# Fitting a helical minibinder to a bacterial DUF3795 domain-containing protein

A protein surface rich in charged side chains poses a difficult problem, because water already satisfies those groups and a binder must compensate for any water it displaces. The site considered here, on a bacterial DUF3795 domain-containing protein, was of this kind: arginines, lysines and glutamates lay among histidines and a few nonpolar residues, spread over helices and loops.

The target sequence, which may represent a single domain of the protein, was: MEFKYDAYCGLYCGACGVLIANERDKLEELAKAWKVEPEKLECHGCKSETSSSFCVSCNIRSCAESKDIDFCFQCEQFPCTRLVEFKNDKYTHHSIILRNLAFIRDKGVGEWLEEQRIRWSCPSCGERFSWYDEICKKCGRKLHNCVNDLKTVQHFEKTEGEPQ

The starting minibinder, 72 residues long, was: SRILRGMVSPEEALAELSKEYPDIEAIIDALYEFYEELYQKVLAERSGETLRQLRMLEYVIDEAHERLEASQ

Co-folded model of the target and the binder:
């Protein structure tokens, strides 16, 4: 099965701990740690034929699919209230999605995917990391994770009045 | 901006910026101004070097935030 790392909402699924566990055949370990059935964690990406039970009822995915668009920036309502509320919810890794969507719009998804692959690789040793990893599991370097991204977003929101 | 072209570590970058700015809060503001400039260059250009500079700048910003938090 092919893994797909782009999402309609601007998330990079390649940094999702659930997806990485799928790629590395570590679903049983993750399922045990989270006390859920392993089949609920099967995921090959938001746009794949297999997505986790956490994503199956996603209103943003359903909306984009019903409009036959590839990304939310292609919608005339962008950035809509649903997307902004998702960006600002309790899950810190959602905070960057509008900046991601702007990048995709301006540079295209192929260039964005290569940029994100680099972004979620340890700058010292190249080890892939996920949204909430604080240190590199291979070399111990401190990582620029999604909590750090939130600080960037909050800085520019104070000075620019985001979102539009 | 010339500092990031020669930058080898967040510590070295902040040491150089401390020569030009009065405190860590001023350094953070300057770093974010440079971050946005570099980000716009990434959007406008096809330079892998510019992208690498942007990603290294993120770690300088992280170190600056840690120093601010430690001073409070």
């Amino acid at each position: 099965m092919e893994f797909k790392y782009d999402a309609y909402c601007g998330l990079y699924c390649g940094a999702c701990g659930v997806l990485i566990a799928n790629e590395r055949d570590k679903l049983e370990e993750l399922a045990k740690a989270w006390k859920v059935e392993p089949e609920k964690l099967e995921c090959h990406g938001c746009k794949s034929e297999t997505s986790s039970s956490f994503c199956v009822s996603c209103n943003i995915r359903s909306c984009a699919e019903s409009k036959d668009i590839d990304f939310c920036f292609q919608c005339e309502q962008f950035p809509c209230t649903r997307l902004v509320e998702f960006k600002n919810d309790k899950y810190t890794h959602h905070s960057i999605i509008l900046r991601n969507l702007a990048f995709i719009r301006d540079k295209g998804v192929g260039e964005w995917l290569e940029e994100q692959r680099i972004r979620w690789s340890c700058p010292s040793c190249g080890e892939r990391f996920s949204w909430y990893d604080e240190i590199c599991k291979k070399c111990g370097r401190k990582l620029h994770n999604c909590v750090n991204d939130l600080k960037t977003v909050q800085h520019f929101e104070k000075t620019e009045g985001e979102p539009q | 901006s010339r500092i990031l072209r020669g930058m080898v570590s967040p510590e070295e970058a902040l040491a150089e910026l401390s020569k030009e700015y009065p405190d860590i809060e001023a350094i953070i503001d300057a770093l974010y101004e440079f971050y946005e400039e570099l980000y716009q260059k990434v959007l406008a250009e096809r330079s892998g070097e510019t992208l690498r500079q942007l990603r290294m700048l993120e770690y300088v910003i992280d170190e600056a935030h840690e120093r601010l938090e430690a001073s409070q």

All structures and effects on binding described here were computed, and none was measured. A script chose the mutations, and each design was built from and compared with the best so far, called the current lead.

## 1. Met56 to Tyr

The first design changed Met56 to Tyr in binder helix 3, where the methionine had no stable contact with the target. The mutation was predicted to be harmless, and the starting sequence remained the current lead. Tyrosine found no lasting partner either, which probably explains the lack of effect.

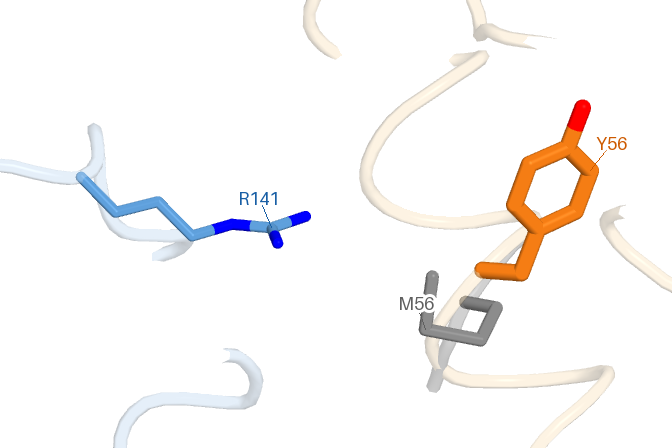
Met56 to Tyr is shown with target Arg141, with the old side chain in gray, the new one in orange and the target residue in blue. Only one of the repeated predictions is pictured each time, with dashes for its possible hydrogen bonds; only those that persist from model to model count as bonds in the text.

## 2. Leu51 to Phe

Leu51, in binder helix 3, rested against target Glu115 and was mutated to Phe. The modelled interaction stayed about as strong, and the mutation was not kept. The ring reached target Ile118 as well as Glu115, and binder Tyr59 gained a contact with target Arg141, but this extra packing brought no evident benefit.

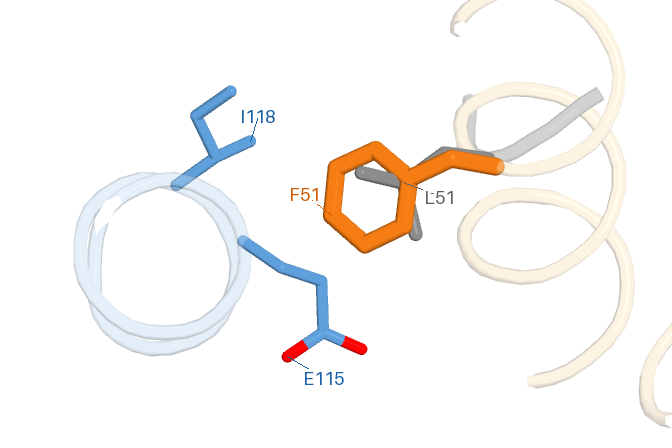
Leu51 to Phe is shown with target Glu115 and Ile118.

## 3. Tyr39 to Ser

In binder helix 2, Tyr39 lay against target Arg99 and hydrogen-bonded to its backbone. Mutating it to Ser was predicted to be harmless, leaving the current lead in place. Serine made no steady contact, and the salt bridge from binder Glu36 to Arg99 also disappeared. These interactions apparently contributed little in the starting design.

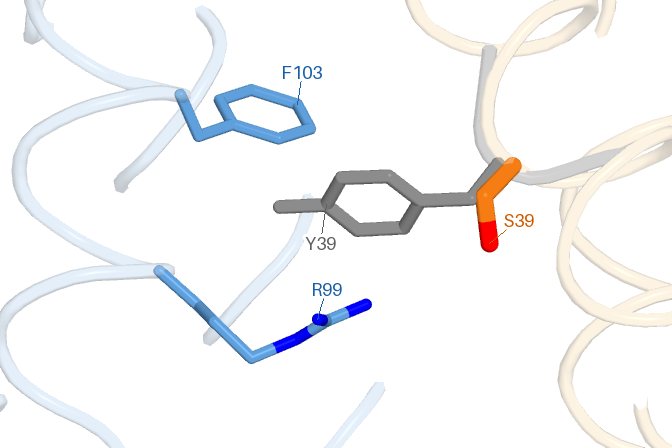
Tyr39 to Ser is shown with target Arg99 and Phe103.

## 4. Asp62 to Gln

Asp62, in binder helix 3, sat against target His144 and Asn148 and hydrogen-bonded to both. With Gln in its place, the modelled interaction got weaker, so aspartate was retained. Glutamine still touched Asn148 but bonded instead to the backbone of target Leu143. The shorter, charged carboxylate probably matched the neighbouring hydrogen-bond donors better.

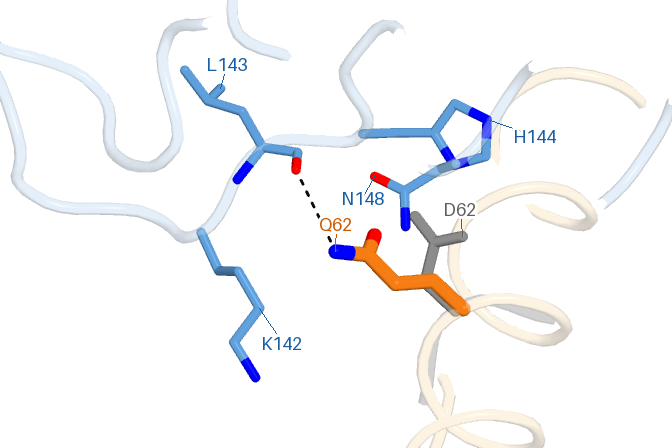
Asp62 to Gln is shown with target Lys142, Leu143, His144 and Asn148.

## 5. Tyr32 to Arg

This design changed Tyr32 to Arg in binder helix 2, where the ring nestled among target Thr152, His155 and Phe156. It was predicted to be very harmful and was discarded. Arginine touched target Lys151 and His155 and hydrogen-bonded to Thr152, but neither it nor binder Tyr35 now contacted Phe156. A flexible, charged chain was probably a poor substitute for a ring on this aromatic patch.

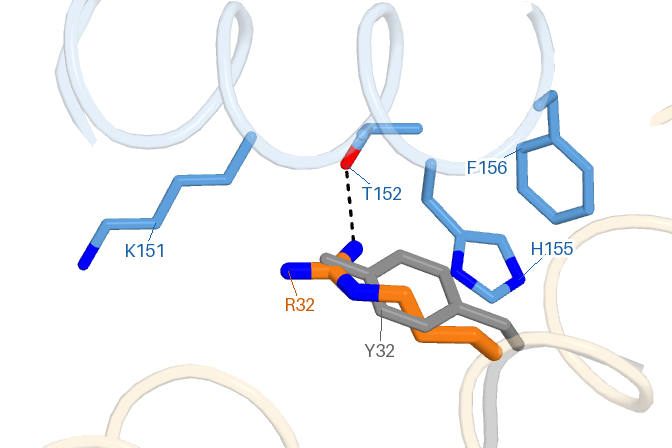
Tyr32 to Arg is shown with target Lys151, Thr152, His155 and Phe156.

## 6. Arg46 to Met

Arg46, in the loop between binder helices 2 and 3, formed a salt bridge with target Glu111. On its mutation to Met, the modelled interaction got stronger, and this design became the current lead.

Methionine lay along target Glu111, Glu114 and Glu115. Elsewhere, binder Tyr39 lost its hydrogen bond to target Arg99, and binder Leu51 lost contact with Glu115. Glutamates have nonpolar methylene groups beneath their charged tips, and covering these may have been worth more than a salt bridge competing with water.

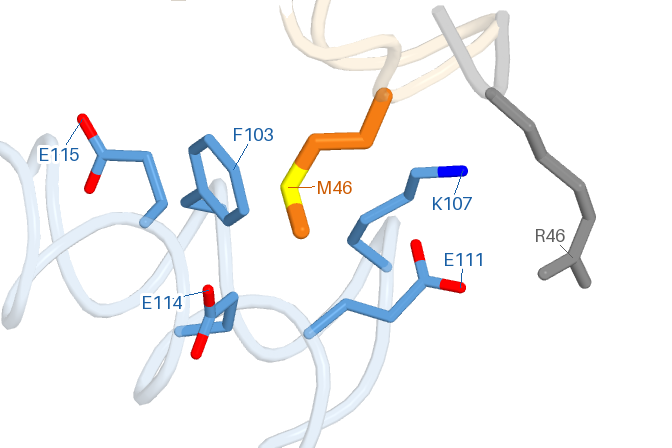
Arg46 to Met is shown with target Phe103, Lys107, Glu111, Glu114 and Glu115.

## 7. Tyr35 to Trp

Tyr35, in binder helix 2, contacted target Thr152 and Phe156. Its replacement by Trp was predicted to be helpful and was carried forward alongside Met46. Tryptophan kept those partners and also reached target Arg99. The broader indole probably filled the space between the target helices more completely, and its electron-rich face is generally a good neighbour for arginine.

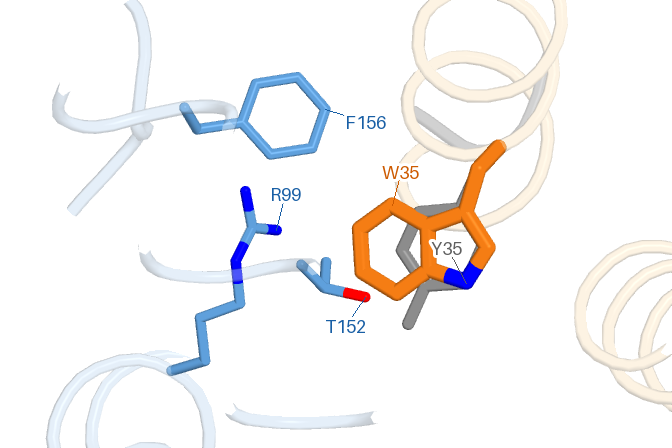
Tyr35 to Trp is shown with target Arg99, Thr152 and Phe156.

## 8. Tyr32 to Phe, Glu36 to Asp and Gln40 to Leu

Three mutations were combined in binder helix 2: Tyr32 to Phe, Glu36 to Asp and Gln40 to Leu. Tyr32 had touched target Thr152, His155 and Phe156, Glu36 had paired with target Arg99 and leaned on Phe156, and Gln40 had no regular partner. The modelled interaction got much weaker, and none of the mutations was kept.

Phe32 preserved the ring contacts, Asp36 touched Phe156 but no longer engaged Arg99, and Leu40 made no stable contact. The missing hydroxyl at position 32 or the shorter, less helix-favoring aspartate may have contributed, but the effects could not be separated.

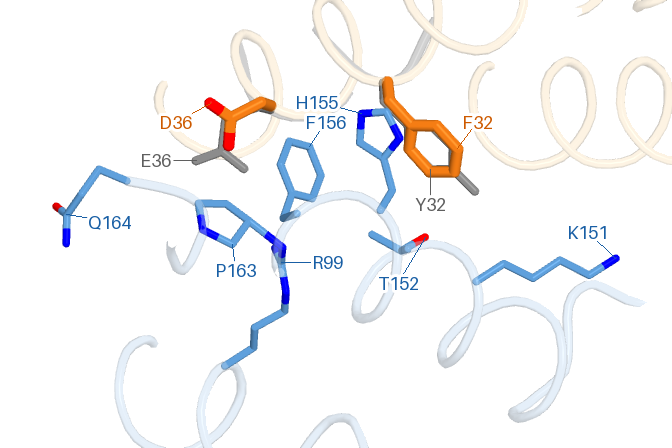
Tyr32 to Phe and Glu36 to Asp are shown with target residues including Arg99, Thr152, His155 and Phe156.

## 9. Leu31 to Ala

Leu31, in binder helix 2, had no persistent target contact and was shortened to Ala. The change was predicted to be harmless but was not adopted. Alanine likewise stayed out of the interface, and the helix presumably tolerated the smaller residue.

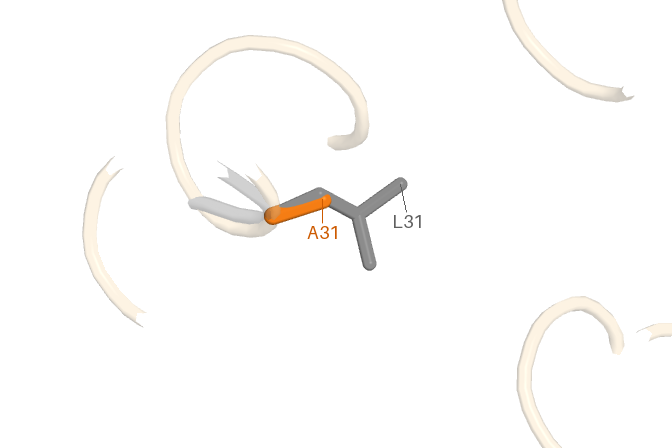
Leu31 to Ala is shown with no target residue near enough to be drawn.

## 10. Glu20 to Arg, Ser47 to Thr and Val60 to Ala

This design changed binder Glu20 to Arg in helix 1, Ser47 to Thr in the loop and Val60 to Ala in helix 3. None of the original residues contacted the target steadily. Together the mutations were predicted to be helpful, and all three entered the current lead.

The new residues made no steady contacts either, so direct interactions did not explain the gain. An effect on the binder's own fold or charge was possible, but no single mutation could be credited.

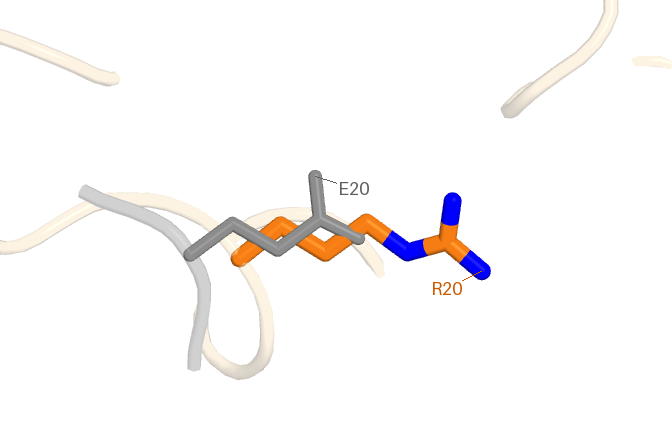
Glu20 to Arg is shown with no target residue close enough to appear.

## 11. Tyr39 to Gly

In the current lead, binder Tyr39 again hydrogen-bonded to the backbone of target Arg99 and now rested on target Phe103. Mutating it to Gly weakened the modelled interaction, and tyrosine stayed.

Glycine made no stable contact, although the backbone of binder Leu43 gained a hydrogen bond to target Lys107. Because serine had been tolerated here, the penalty may have reflected glycine's tendency to destabilize helices. Alternatively, the ring may have mattered more once it lay against Phe103.

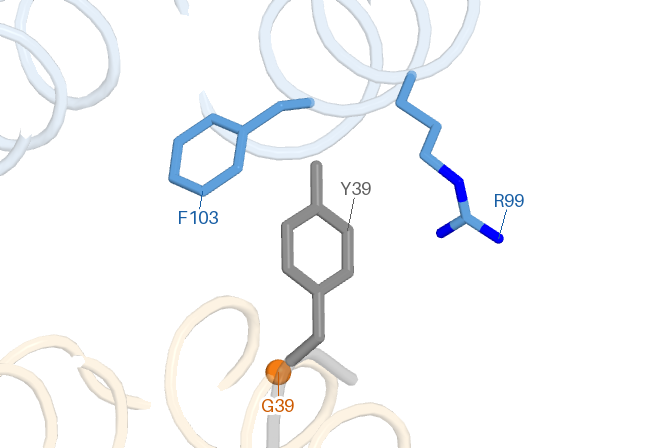
Tyr39 to Gly is shown with target Arg99 and Phe103.

## 12. His65 to Phe

His65, in binder helix 3, lay alongside target Lys151 and was exchanged for Phe. The modelled interaction was essentially unchanged, and the current lead stood. Phenylalanine made the same contact, suggesting that either ring could cover the lysine and that the histidine nitrogens added little.

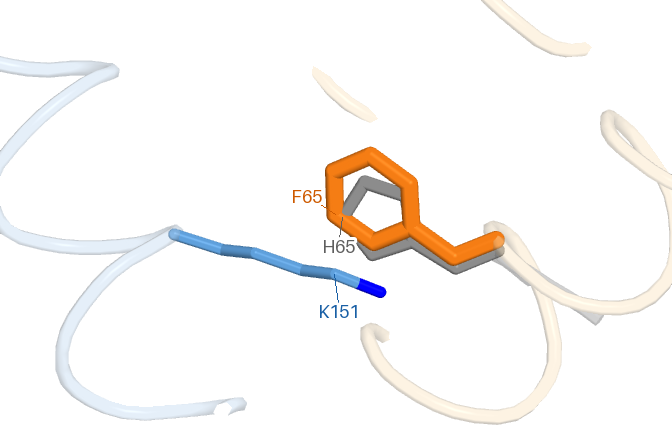
His65 to Phe is shown with target Lys151.

## 13. Tyr32 to Asn, Glu58 to Leu and Tyr59 to Trp

Binder Tyr32 was mutated to Asn, together with Glu58 to Leu and Tyr59 to Trp in helix 3. Tyr32 had occupied the target patch of Thr152, His155 and Phe156, and Glu58 had touched target His144. Tyr59 had fitted among target Pro123, Arg141, Leu143 and His144, hydrogen-bonding to the His144 backbone. The combination was predicted to be severely harmful and was dropped.

The binder could not be placed reliably, so its new contacts were unknown. Losing the ring at position 32 or crowding the target loops with tryptophan were plausible causes, though neither was isolated.

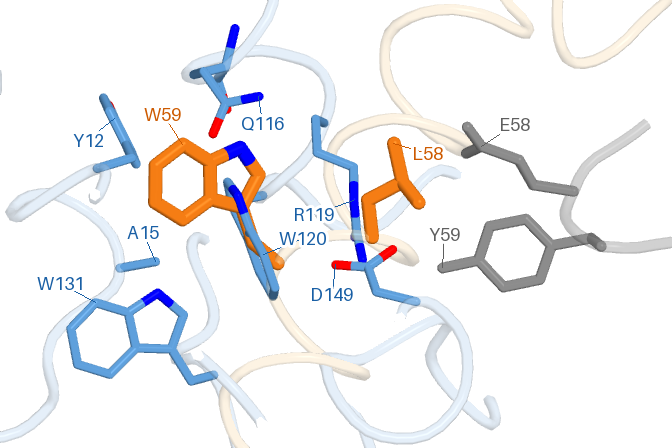
Tyr59 to Trp and Glu58 to Leu are shown with the variant overlaid on the earlier design's pose, along with target residues including Tyr12, Arg119, Trp120 and Trp131.

## 14. Asp29 to Glu

Asp29, in binder helix 2, only grazed target His155. Lengthening it to Glu was predicted to be harmless, and the current lead was retained. Glutamate brushed His155 just as lightly, so keeping the same charge at the rim of the interface probably altered little.

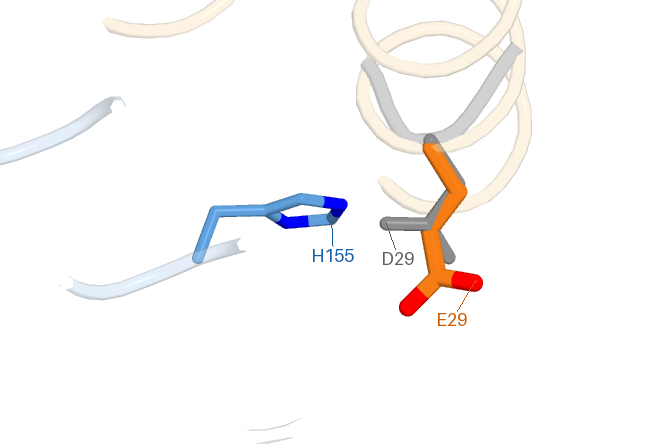
Asp29 to Glu is shown with target His155.

## 15. Met46 to Ser

Met46 of the binder loop, which by now lay across target Glu111 and Glu115, was changed to Ser. The modelled interaction became far weaker, and methionine was kept.

Serine left both glutamates and made only glancing contact with target Lys107, while binder Glu36 came close to the similarly charged target Glu160. The result supported the inference that position 46 needed a long side chain to reach the target helix, as both arginine and methionine had.

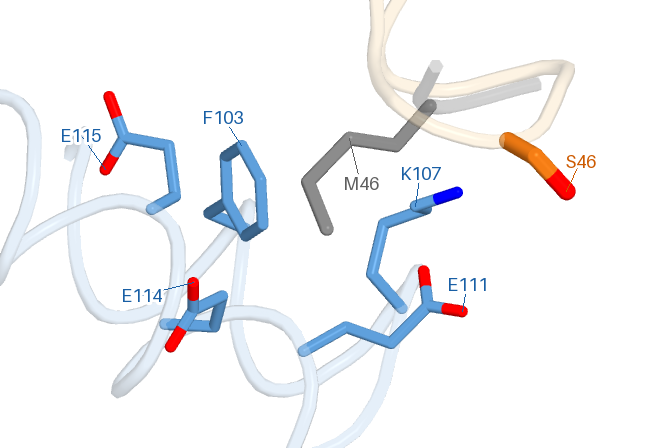
Met46 to Ser is shown with target Phe103, Lys107, Glu111, Glu114 and Glu115.

## 16. Leu43 to Tyr

Leu43, near the end of binder helix 2, made a nonpolar contact with target Phe103. Its mutation to Tyr was predicted to be harmful and was set aside.

Tyrosine touched target Phe103, Asp106 and Lys107 and hydrogen-bonded to the Phe103 backbone, while its own backbone bonded to Lys107. These richer contacts did not explain the loss. Accommodating a bulkier ring and stripping water from its hydroxyl may have cost more than they returned.

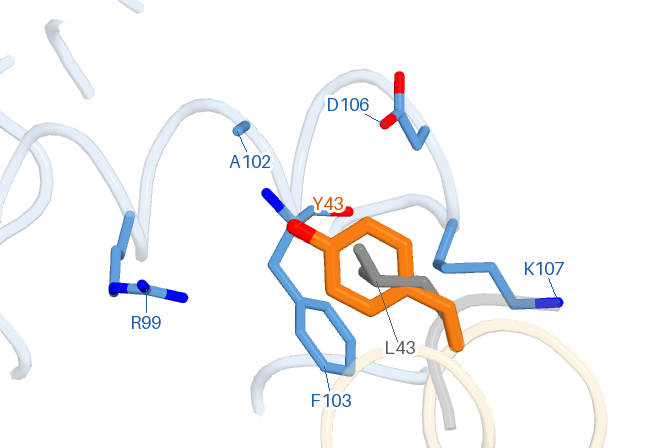
Leu43 to Tyr is shown with target residues including Phe103, Asp106 and Lys107.

## 17. Lys19 to Glu, Met46 to Pro and Tyr59 to Phe

This design combined binder Lys19 to Glu, Met46 to Pro and Tyr59 to Phe. Lys19, in helix 1, had no steady partner, Met46 had covered target Glu111 and Glu115, and Tyr59 had bonded to the backbone of target His144 amid the surrounding loops. The modelled interaction got much weaker, and the design was not pursued.

Glu19 made no stable contact, Pro46 touched target Lys107 instead of the glutamates, and binder Tyr39 and Val42 lost contact with target Phe103. Phe59 still met target Pro123, Arg141 and His144, but lacked the Leu143 contact and the hydrogen bond. Given the serine result, the short proline was a likely contributor, although the other mutations could not be excluded.

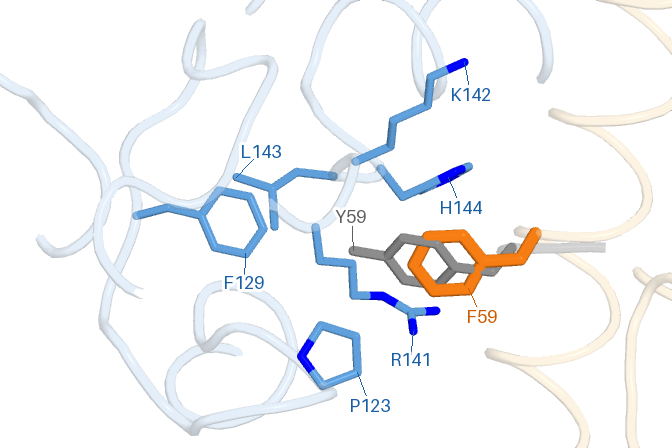
Tyr59 to Phe is shown with target residues including Pro123, Arg141, Leu143 and His144.

## 18. Arg55 to Asn, Tyr59 to Asp and Glu66 to Arg

Binder helix 3 received Arg55 to Asn, Tyr59 to Asp and Glu66 to Arg. Arg55 had lain against target Arg119 despite their like charges, Tyr59 had engaged the target loops around Pro123 and His144, and Glu66 had formed a salt bridge with target Lys142. The set was predicted to be highly harmful, so the current lead stood.

No dependable binding arrangement emerged. Aspartate may have been unable to replace the tyrosine's packing, and Arg66 may have repelled Lys142, but the share of each mutation remained unknown.

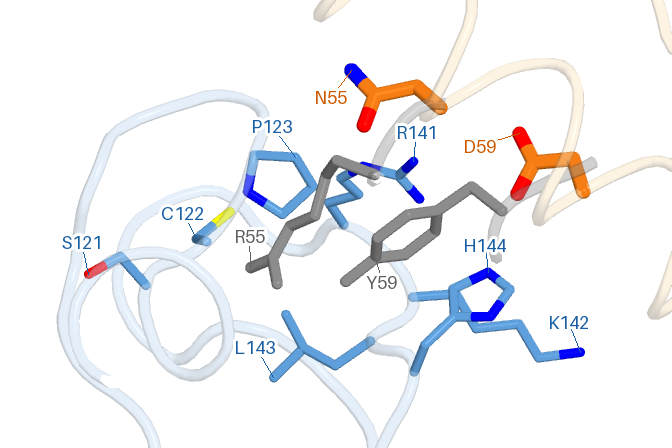
Tyr59 to Asp and Arg55 to Asn are shown with target residues including Pro123, Arg141, Lys142, Leu143 and His144.

## 19. Glu36 to Gln

Binder Glu36, which formed a salt bridge with target Arg99 and touched target Phe156, was mutated to Gln. The modelled interaction held about level, and the change was not carried forward. Glutamine kept the Phe156 contact and hydrogen-bonded to Arg99, suggesting that a neutral polar side chain of the same length could stand in for the charge.

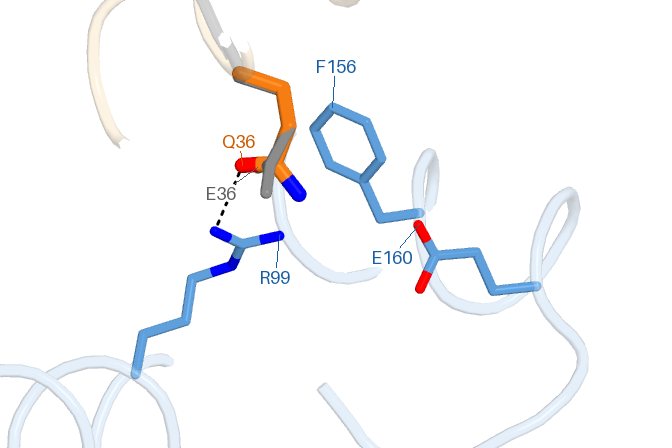
Glu36 to Gln is shown with target Arg99, Phe156 and Glu160.

## The resulting binder and the preferences of the site

The best overall was design 10, which differed from the start by Glu20 to Arg, Tyr35 to Trp, Arg46 to Met, Ser47 to Thr and Val60 to Ala. Its modelled interaction was far stronger than that of the starting binder, and its interface was predicted with confidence.

Its sequence was: SRILRGMVSPEEALAELSKRYPDIEAIIDALYEFWEELYQKVLAEMTGETLRQLRMLEYAIDEAHERLEASQ

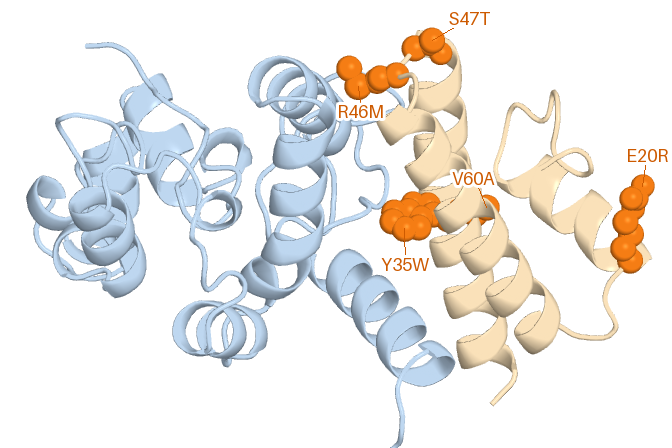
The final complex is shown with the target in pale blue, the binder in pale orange and the side chains that differ from the start as orange spheres.

Along binder helix 2 and the following loop, the predictions favored aromatic and nonpolar packing: Tyr32 against target Thr152, His155 and Phe156, Trp35 spanning target Arg99 and Phe156, Leu43 on target Phe103, and Met46 across target Glu111 and Glu115. In helix 3, they favored the short Asp62 for hydrogen bonding to target His144 and Asn148. Binder Tyr59 also appeared worth preserving, although it was only ever changed alongside other residues. The salt bridges from binder Glu66 and Glu69 to target Lys142 and Lys151 were present but never tested alone.

The predictions tolerated the single substitutions tried at binder positions 29, 31, 36, 51, 56 and 65, as well as serine at 39 in the starting design. They disfavored arginine at 32, glycine at 39, tyrosine at 43, serine at 46 and glutamine at 62. Despite the target's many charges, they favored a binder with well-fitted rings and nonpolar chains, supported by closely matched hydrogen bonds.